# Mutations in a nanobody modeled against a Nonomuraea oxidoreductase

The target was an SDR family NAD(P)-dependent oxidoreductase from Nonomuraea.

Target sequence: MTEAKTVALVTGANKGLGRETVRRLAGKGWQVFLAARDRGRGIEAADTLAGEGIEAEFVELDVTSDESVAAAVKAVAERVDRLDVLVNNAGVGGPLLDPADMDADTLPARCTR

Starting nanobody, numbered sequentially along the chain: EVQLVESGGGLVQPGGSLRLSCAASGFTFSDFFMSWVRQAPGKGLEWVSYISPTGGYTNYADSVKGRFTISRDNSKNTLYLQMNSLRAEDTASYYCARRFFSPQDKGVWGQGTLVTVSS

The two are predicted to dock like this:
């Protein structure tokens, strides 16, 4: 029986600090969505991490597009019933969010900033 | 609608080979880790193998390592499992699935294809 995992989404996660954040959270045993606006680079990042033994699921997300944010929220909701942590690494309007500040009821609002 | 349809199962003698296929539709297949899972008669589910979105990374259960090969063709939205050196204990229904990462994951499964290995 697998235990419930903390579920996180990291924006701007195909490289740099975002990718390192995904590696660290997934390494803690969390379920992590690797969000990036460039599908090719996002998928390559997910594959690279898999080669390191780190599993993260790609989600296409352009934080500057309301349509992309809505689609990403829908895609995440099709996989899980809640999002525990949002790490806003893409930098649109603010710093990374503290994991303690998230739950499923606030996901859509927080993704747009 | 997300669909996974397995095929290629059948009756085979020990030491034989089979190739399973899984046709995917209703989602962007190339975005996802894919897996094979099996269930022997009267037993629980056993993970068999998974493959990363590009196919660049694969992993196998110890019980099948060296005998089974997972692959994918993203241009055809198809997942494969080549099964060689089959043994009686490989008898099971084989399911294609989007890989589960946690109990909260709303997985997608096919209907399964039966493989029977019998002398």
């Amino acid at each position: 029986m697998t235990e419930a995992k903390t579920v996180a989404l990291v924006t701007g996660a195909n490289k740099g600090l975002g990718r390192e954040t995904v590696r660290r959270l997934a390494g803690k045993g969390w379920q992590v969505f690797l969000a990036a606006r460039d599908r090719g680079r996002g998928i390559e990042a997910a594959d690279t991490l898999a080669g390191e033994g780190i599993e993260a699921e790609f989600v296409e997300l352009d934080v500057t597009s309301d349509e992309s944010v809505a689609a990403a929220v829908k895609a995440v909701a099709e996989r899980v019933d809640r999002l525990d942590v949002l790490v806003n690494n893409a930098g649109v309007g603010g710093p990374l969010l503290d994991p303690a500040d998230m739950d499923a009821d606030t996901l859509p609002a927080r993704c747009t900033r | 609608e997300v669909q996974l349809v397995e095929s290629g199962g059948g009756l085979v003698q020990p030491g034989g080979s089979l190739r399973l296929s899984c046709a995917a539709s209703g989602f962007t297949f190339s975005d996802f880790f894919m897996s094979w899972v099996r269930q022997a008669p009267g037993k629980g589910l056993e993970w068999v193998s998974y493959i990363s979105p590009t196919g660049g990374y694969t992993n196998y259960a110890d019980s099948v390592k060296g005998r089974f090969t997972i692959s994918r063709d993203n241009s055809k939205n198809t997942l494969y499992l080549q099964m060689n050196s089959l043994r009686a204990e490989d008898t099971a229904s084989y399911y294609c699935a989007r890989r589960f990462f946690s109990p909260q994951d709303k997985g997608v499964w096919g209907q399964g294809t039966l493989v029977t290995v019998s002398s």

All structures and changes in binding described here were computed, and none was measured.

## S52R+T54Y

The S52R+T54Y variant was predicted to bind far less strongly than the starting design, the first incumbent. In the binder's CDR2, Ser52 and Thr54 had both hydrogen bonded to Asp47 on a target helix. The variant could not be placed reliably. Bulky side chains may have crowded a site suited to small hydroxyl groups, although neither mutation was tested alone.

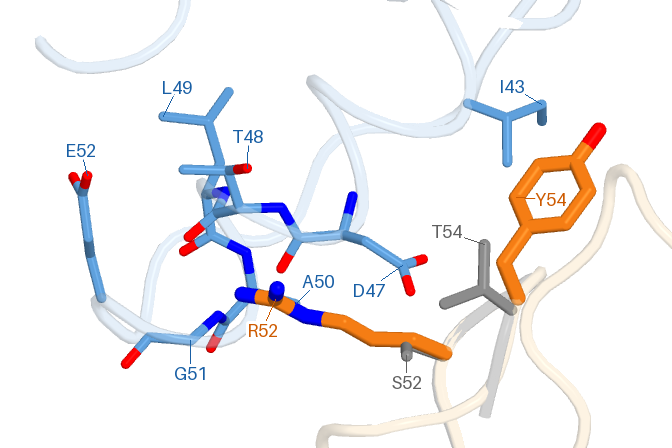
S52R+T54Y laid onto the earlier pose near target Asp47, Ala50 and Gly51, with old side chains gray, new ones orange and target residues blue. Each close-up shows one of several predicted models, with close polar atoms joined by dashes; the text goes by what most predictions agree on, which may be fewer bonds.

## P103L

In terms of predicted binding to the target, P103L made the binder inferior to the incumbent. Pro103, in CDR3, had only grazed target Thr2 and Glu3, and the leucine variant had no dependable pose. Such marginal contacts did not explain the decline.

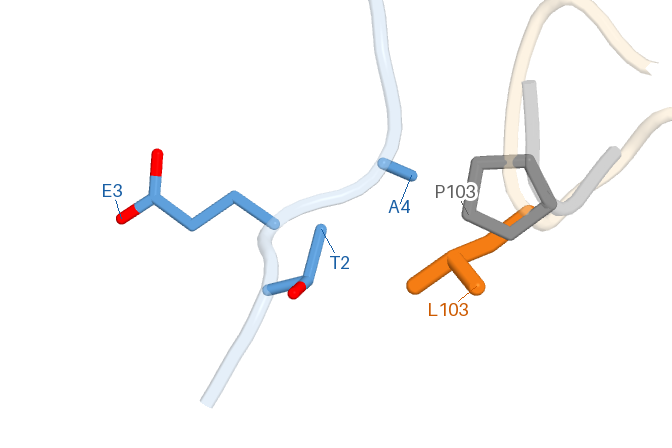
P103L beside target Thr2, Glu3 and Ala4.

## S102T

The modeling suggested that S102T loosened binding relative to the incumbent. Ser102 of CDR3 had rested against target Lys5 and Gln31, hydrogen bonding to the latter. Threonine retained a hydroxyl, yet the complex became uncertain, perhaps because there was little room for its added methyl group.

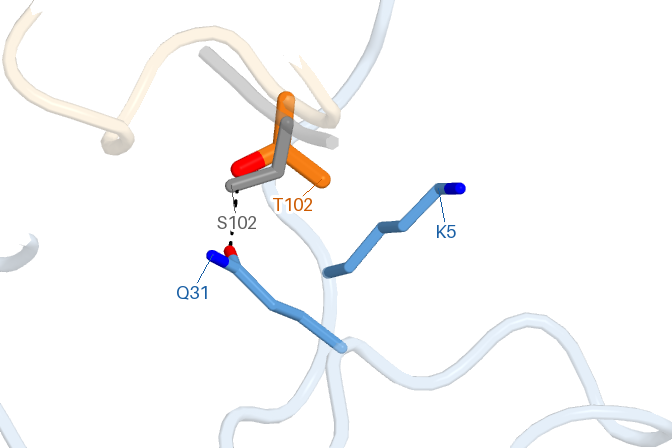
S102T with target Lys5 and Gln31.

## F100L

F100L was expected to strengthen the complex, and this design became the incumbent. Phe100 in CDR3 had made no consistent target contact, while leucine just brushed target Arg79. Elsewhere, binder Ser52 gained packing against target Asp47. The smaller side chain may have let the loops settle, but the contacts offered little explanation.

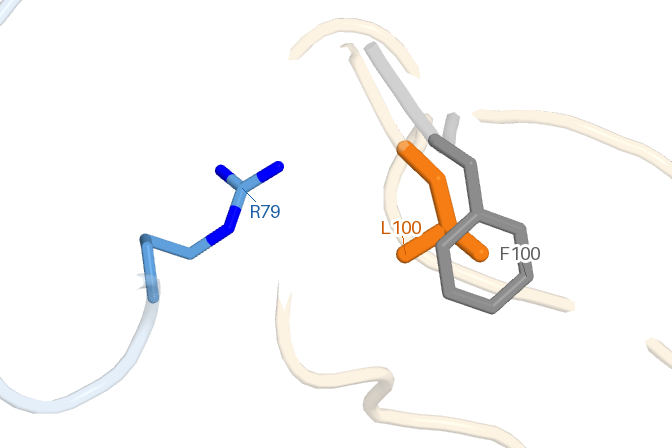
F100L near target Arg79.

## F33Y

The F33Y variant was predicted to bind much less strongly than the incumbent. Phe33 in CDR1 had lain against target Ala50, and with tyrosine no credible pose emerged. The added hydroxyl may have been too large or too polar for this hydrophobic contact.

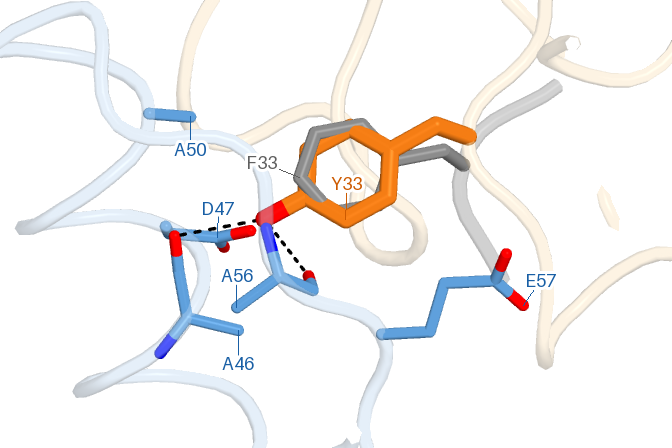
F33Y among target Ala46, Asp47, Ala50 and Ala56.

## F32M+Y50K

In computed binding to the target, F32M+Y50K left the binder inferior to the incumbent. In CDR1, Phe32 had contacted target Glu57, whereas methionine met target Arg79. In CDR2, lysine replaced the hydrogen bond from Tyr50 to target Glu55 with a salt bridge.

Despite some added CDR3 packing, backbone hydrogen bonds were lost between binder Gly56 and target Asp47 and between binder Arg99 and target Arg79. The new charge pair apparently did not offset the wider disturbance, which could not be assigned to either mutation.

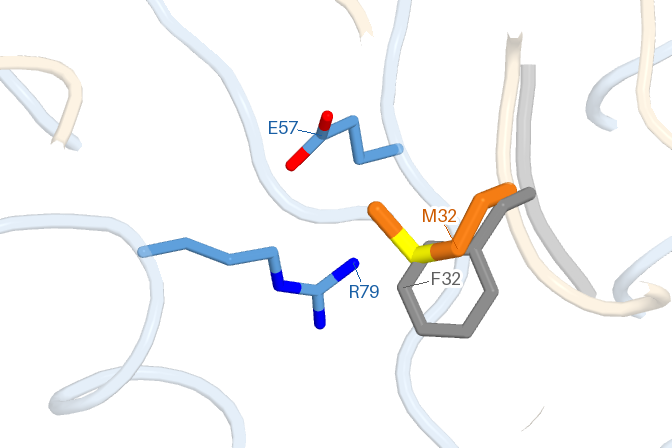
F32M with target Glu57 and Arg79.

## P103E

The modeled complex suggested that P103E left binding about the same, so the incumbent was retained. Binder Pro103 had by now come to rest on target Thr2, while glutamate found no lasting partner. Packing of binder Phe32 on target Glu57 and binder Ser102 on target Gln31 also lapsed, implying that these contacts contributed little.

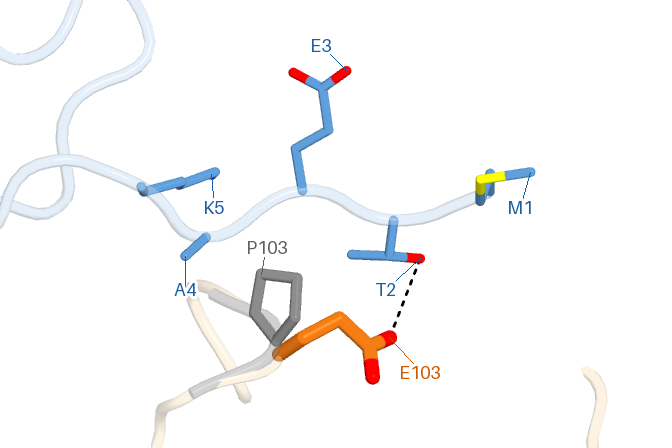
P103E beside target Met1 to Lys5.

## Y57M

Y57M was expected to weaken the complex greatly relative to the incumbent. Tyr57 in CDR2 had covered target Ala50 and Gly51, whose minimal side chains leave a flat helical surface suited to a ring. The methionine variant had no reliable pose, suggesting that a flexible hydrophobic chain was insufficient.

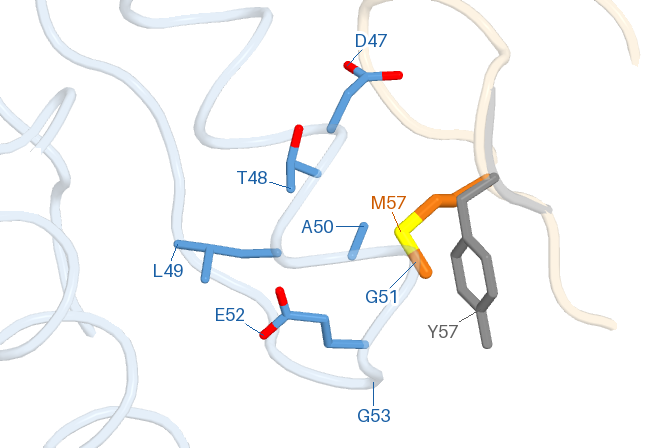
Y57M laid onto the earlier pose near target Asp47, Ala50 and Gly51.

## Y57Q

The Y57Q variant was predicted to bind less strongly than the incumbent. Glutamine offered hydrogen bonding but lacked the broad face that binder Tyr57 had presented to target Ala50 and Gly51. Its placement was again uncertain, consistent with a need for the ring.

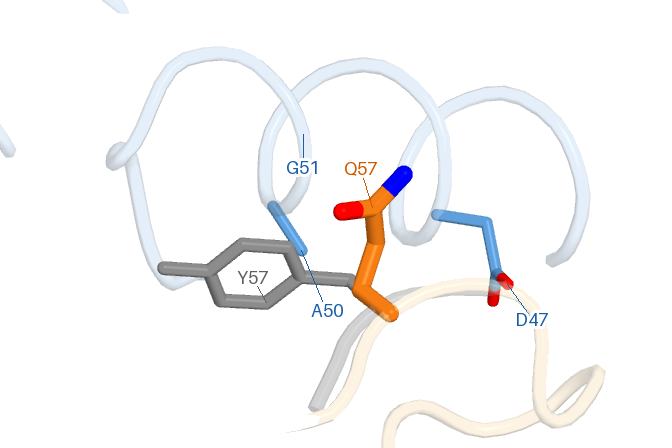
Y57Q with target Asp47, Ala50 and Gly51.

## K106S

As a binder of this target, the K106S design was predicted to be far inferior to the incumbent. Lys106 of CDR3 had lain along target Glu78, Arg79 and Val80, hydrogen bonded to the backbone at Ala77 and Arg79, and formed a salt bridge with Asp81. The serine variant could not be docked convincingly, plausibly because it lacked both the reach and the positive charge.

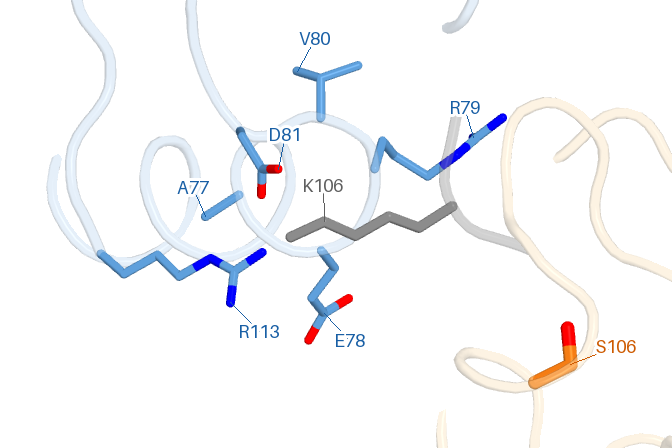
K106S laid onto the earlier pose beside target Ala77 to Asp81.

## Y57D

The modeling suggested that Y57D loosened binding sharply relative to the incumbent, and it yielded no trustworthy pose. Aspartate removed the binder's ring from target Ala50 and Gly51 and may also have been repelled by target Asp47. Since the uncharged replacements had declined too, loss of aromatic packing was the likeliest shared cause.

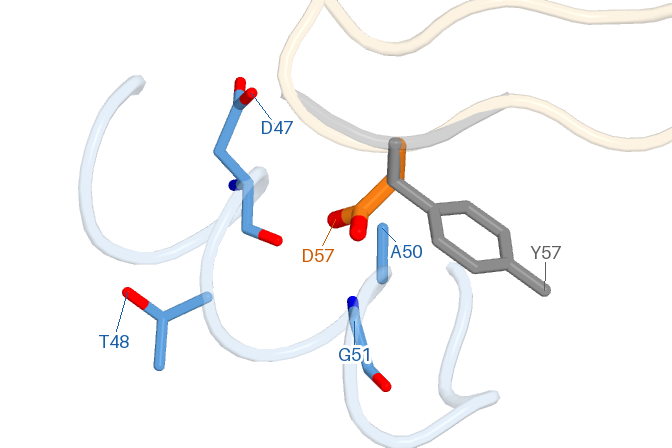
Y57D laid onto the earlier pose near target Asp47, Ala50 and Gly51.

## P53L+G56S

P53L+G56S was expected to strengthen the complex, and both CDR2 mutations joined F100L in the new incumbent. Pro53 had scarcely reached target Ile43 and Asp47. Leucine packed against Ile43 and formed a backbone hydrogen bond with Asp47, plausibly through the amide hydrogen that proline lacks. Binder Ser56 hydrogen bonded to Asp47 in place of the backbone bond from Gly56.

Binder Ser30 also gained a hydrogen bond to target Arg39, while binder Phe32, Ser52 and Pro103 lost some packing. Both mutations suited the helix chemically, but their contributions were not separated.

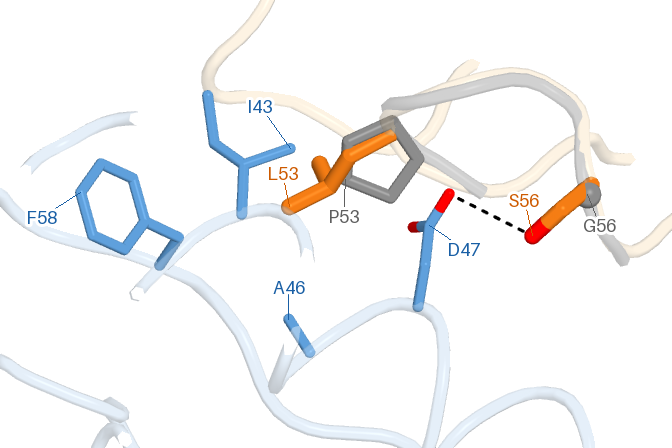
P53L+G56S with target Ile43, Ala46, Asp47 and Phe58.

## D105S

The D105S variant was predicted to bind more strongly and became the incumbent. Asp105 in CDR3 had hydrogen bonded to target Gln31 while sitting close to the similarly charged target Glu57. Its initial salt bridge with target Arg79 was no longer present by this stage. Serine kept the bond to Gln31 without the charge, so relief of repulsion was the likely benefit. Neighboring binder Lys106 shifted its packing from target Val80 to Asp81.

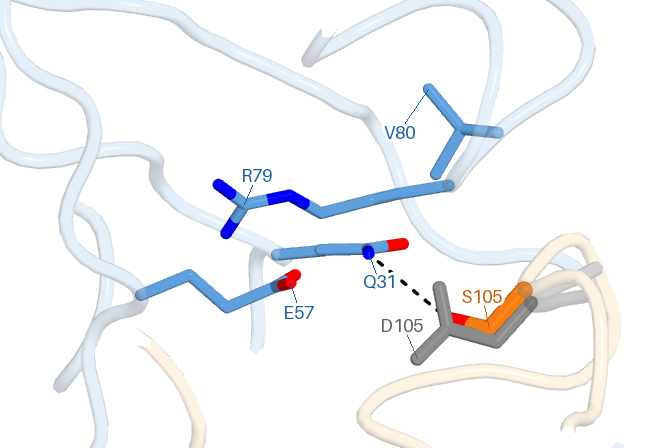
D105S with target Gln31, Glu57, Arg79 and Val80.

## Q104P

In terms of predicted binding, Q104P made the design far inferior to the incumbent. Gln104 of CDR3 had packed against target Ala4 and Lys5 and hydrogen bonded to the Lys5 backbone. Proline, which cannot donate a hydrogen bond, made no stable contact. Binder Tyr50, Ser56 and Phe101 also lost hydrogen bonds to target Glu55, Asp47 and Lys5, respectively. Despite some new packing, the disruption thus appeared to spread beyond CDR3.

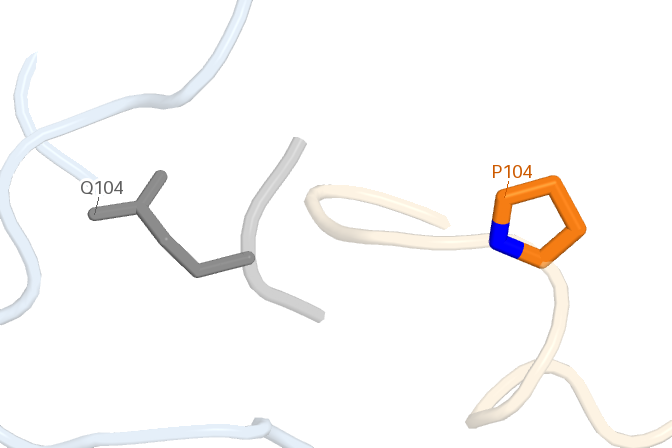
Q104P with the old binder laid onto the new pose and no target residue close enough to be drawn.

## S105T

The modeled complex suggested that S105T left binding essentially unchanged, and the incumbent kept Ser105. Threonine preserved the hydrogen bond to target Gln31, and binder Lys106 regained contact with target Val80. Either small, neutral hydroxyl side chain seemed adequate beside target Glu57.

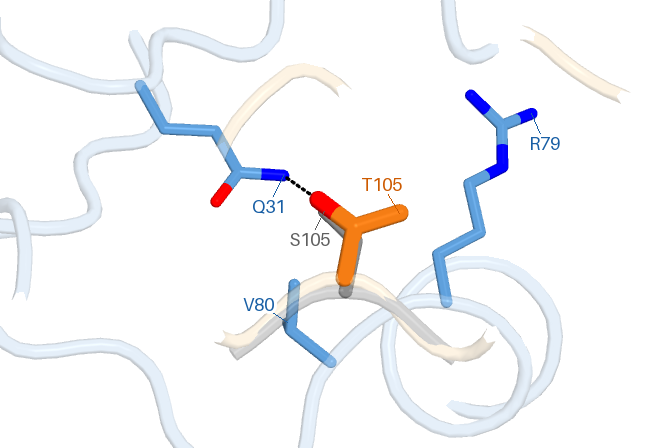
S105T with target Gln31, Arg79 and Val80.

## D31A

D31A was expected to leave the complex much weaker than the incumbent's. Asp31 in CDR1 had formed a salt bridge with target Arg39 and packed against target Phe58. Alanine only skimmed target Phe58 and Arg79, and binder Ser30 lost its hydrogen bond to Arg39. The carboxylate therefore seemed to anchor this part of the loop.

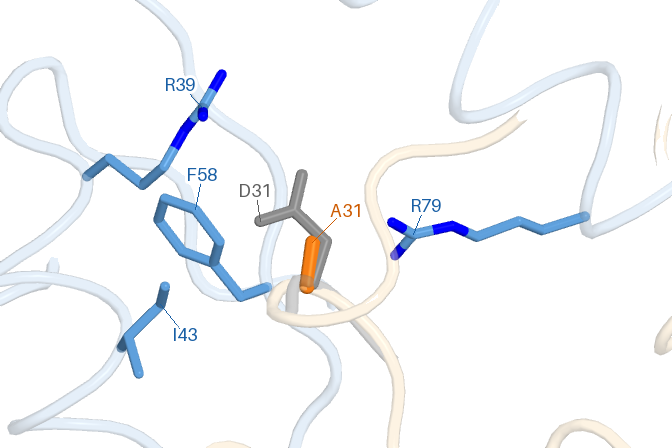
D31A with target Arg39, Ile43, Phe58 and Arg79.

## R99G+Q104N

The R99G+Q104N variant was predicted to bind less strongly than the incumbent. Within CDR3, glycine abolished the salt bridge from Arg99 to target Glu55. Asn104 kept the contact with target Ala4 and the bond to the Lys5 backbone, and also reached target Val7, Asp81 and Arg82. New packing appeared elsewhere, but binder Ser56 and Phe101 lost hydrogen bonds to target Asp47 and Lys5. The missing salt bridge was a plausible cause, although neither mutation was isolated.

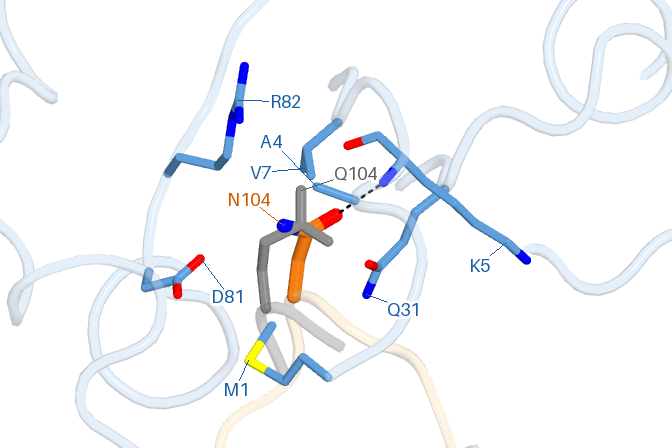
Q104N with target Ala4, Lys5, Val7, Asp81 and Arg82.

## P103L

In computed binding to the target, P103L in this later background put the binder on par with the incumbent, which was retained. Binder Pro103 had touched only target Thr2, whereas leucine extended to Glu3 and Ala4, with a backbone hydrogen bond to Glu3. Binder Gln104 moved toward target Asp81 and Arg82, but it and binder Phe101 and Ser102 each lost some packing. Gains and losses may have canceled. Given its earlier decline, the mutation's effect seemed to depend on the surrounding sequence.

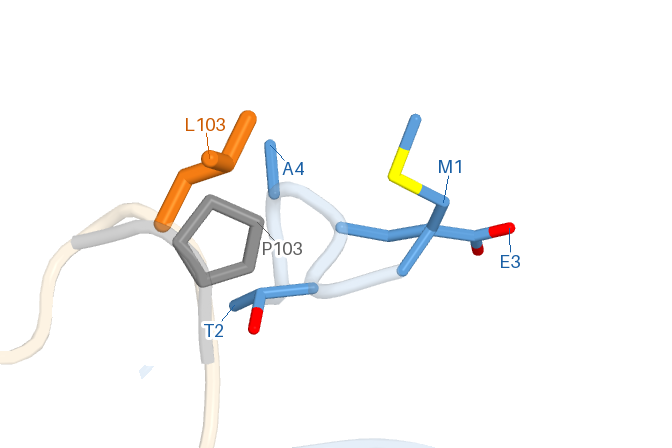
P103L beside target Met1 to Ala4.

## L53M

The modeled complex suggested that L53M loosened binding relative to the incumbent. Methionine kept the packing on target Ile43 and the backbone bond to Asp47 that binder Leu53 had made, and additionally reached target Ala46 and Phe58. These contacts did not explain the decline, though ordering a more flexible side chain may have carried a cost.

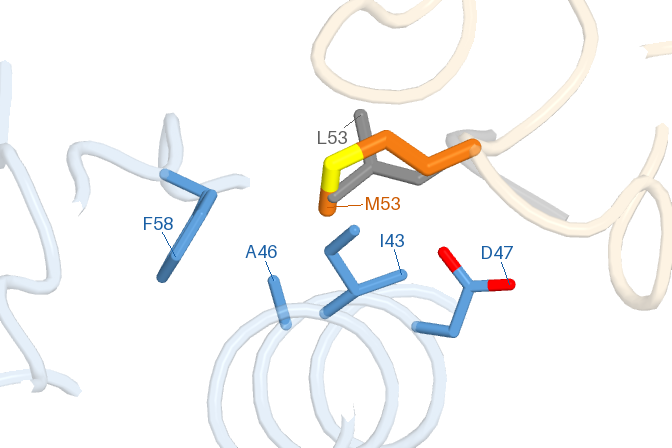
L53M with target Ile43, Ala46, Asp47 and Phe58.

## The resulting design and the preferences of the target

The best design was P53L+G56S+F100L+D105S. It had a confidently modeled interface and was predicted to bind far better than the starting nanobody.

Final sequence: EVQLVESGGGLVQPGGSLRLSCAASGFTFSDFFMSWVRQAPGKGLEWVSYISLTGSYTNYADSVKGRFTISRDNSKNTLYLQMNSLRAEDTASYYCARRLFSPQSKGVWGQGTLVTVSS

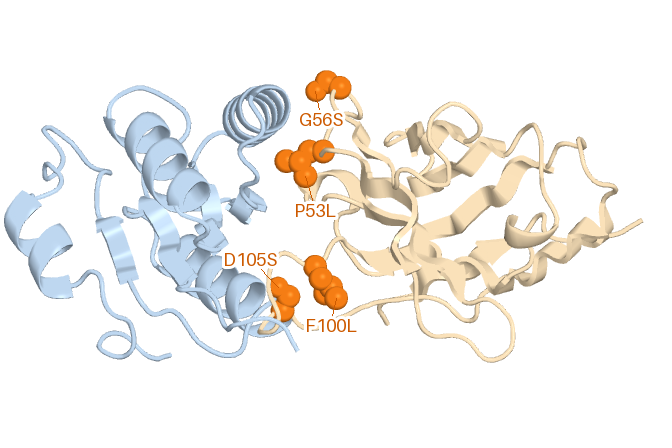
The final complex, with the target pale blue, the binder pale orange and side chains differing from the start as orange spheres.

Along the target helix, the predictions favored an acidic binder residue at 31 opposite target Arg39, and small hydroxyl side chains at binder positions 52, 54 and 56 around target Asp47. Leucine was preferred to methionine at binder position 53, against target Ile43. The flat target surface at Ala50 and Gly51 was best served by binder Phe33 and Tyr57. Beyond the helix, binder Tyr50 and Arg99 engaged target Glu55, although each was changed only in combination.

In CDR3, the predictions favored leucine over phenylalanine at 100, serine at 102, glutamine at 104 against the target Lys5 backbone, and serine or threonine at 105 beside target Gln31. The long, positive Lys106 appeared necessary for the target segment from Ala77 to Asp81. Binder Phe101, never mutated, lay across target Gln31 and Glu55 to Glu57, while position 103 offered no gain.

The changes to avoid, by these predictions, were paired bulky residues at binder positions 52 and 54, an added hydroxyl at 33, a branched side chain at 102, loss of the ring at 57, proline at 104, negative charge at 105, and removal of the charged side chain at 31 or 106. Additional contacts alone did not reliably improve predicted binding.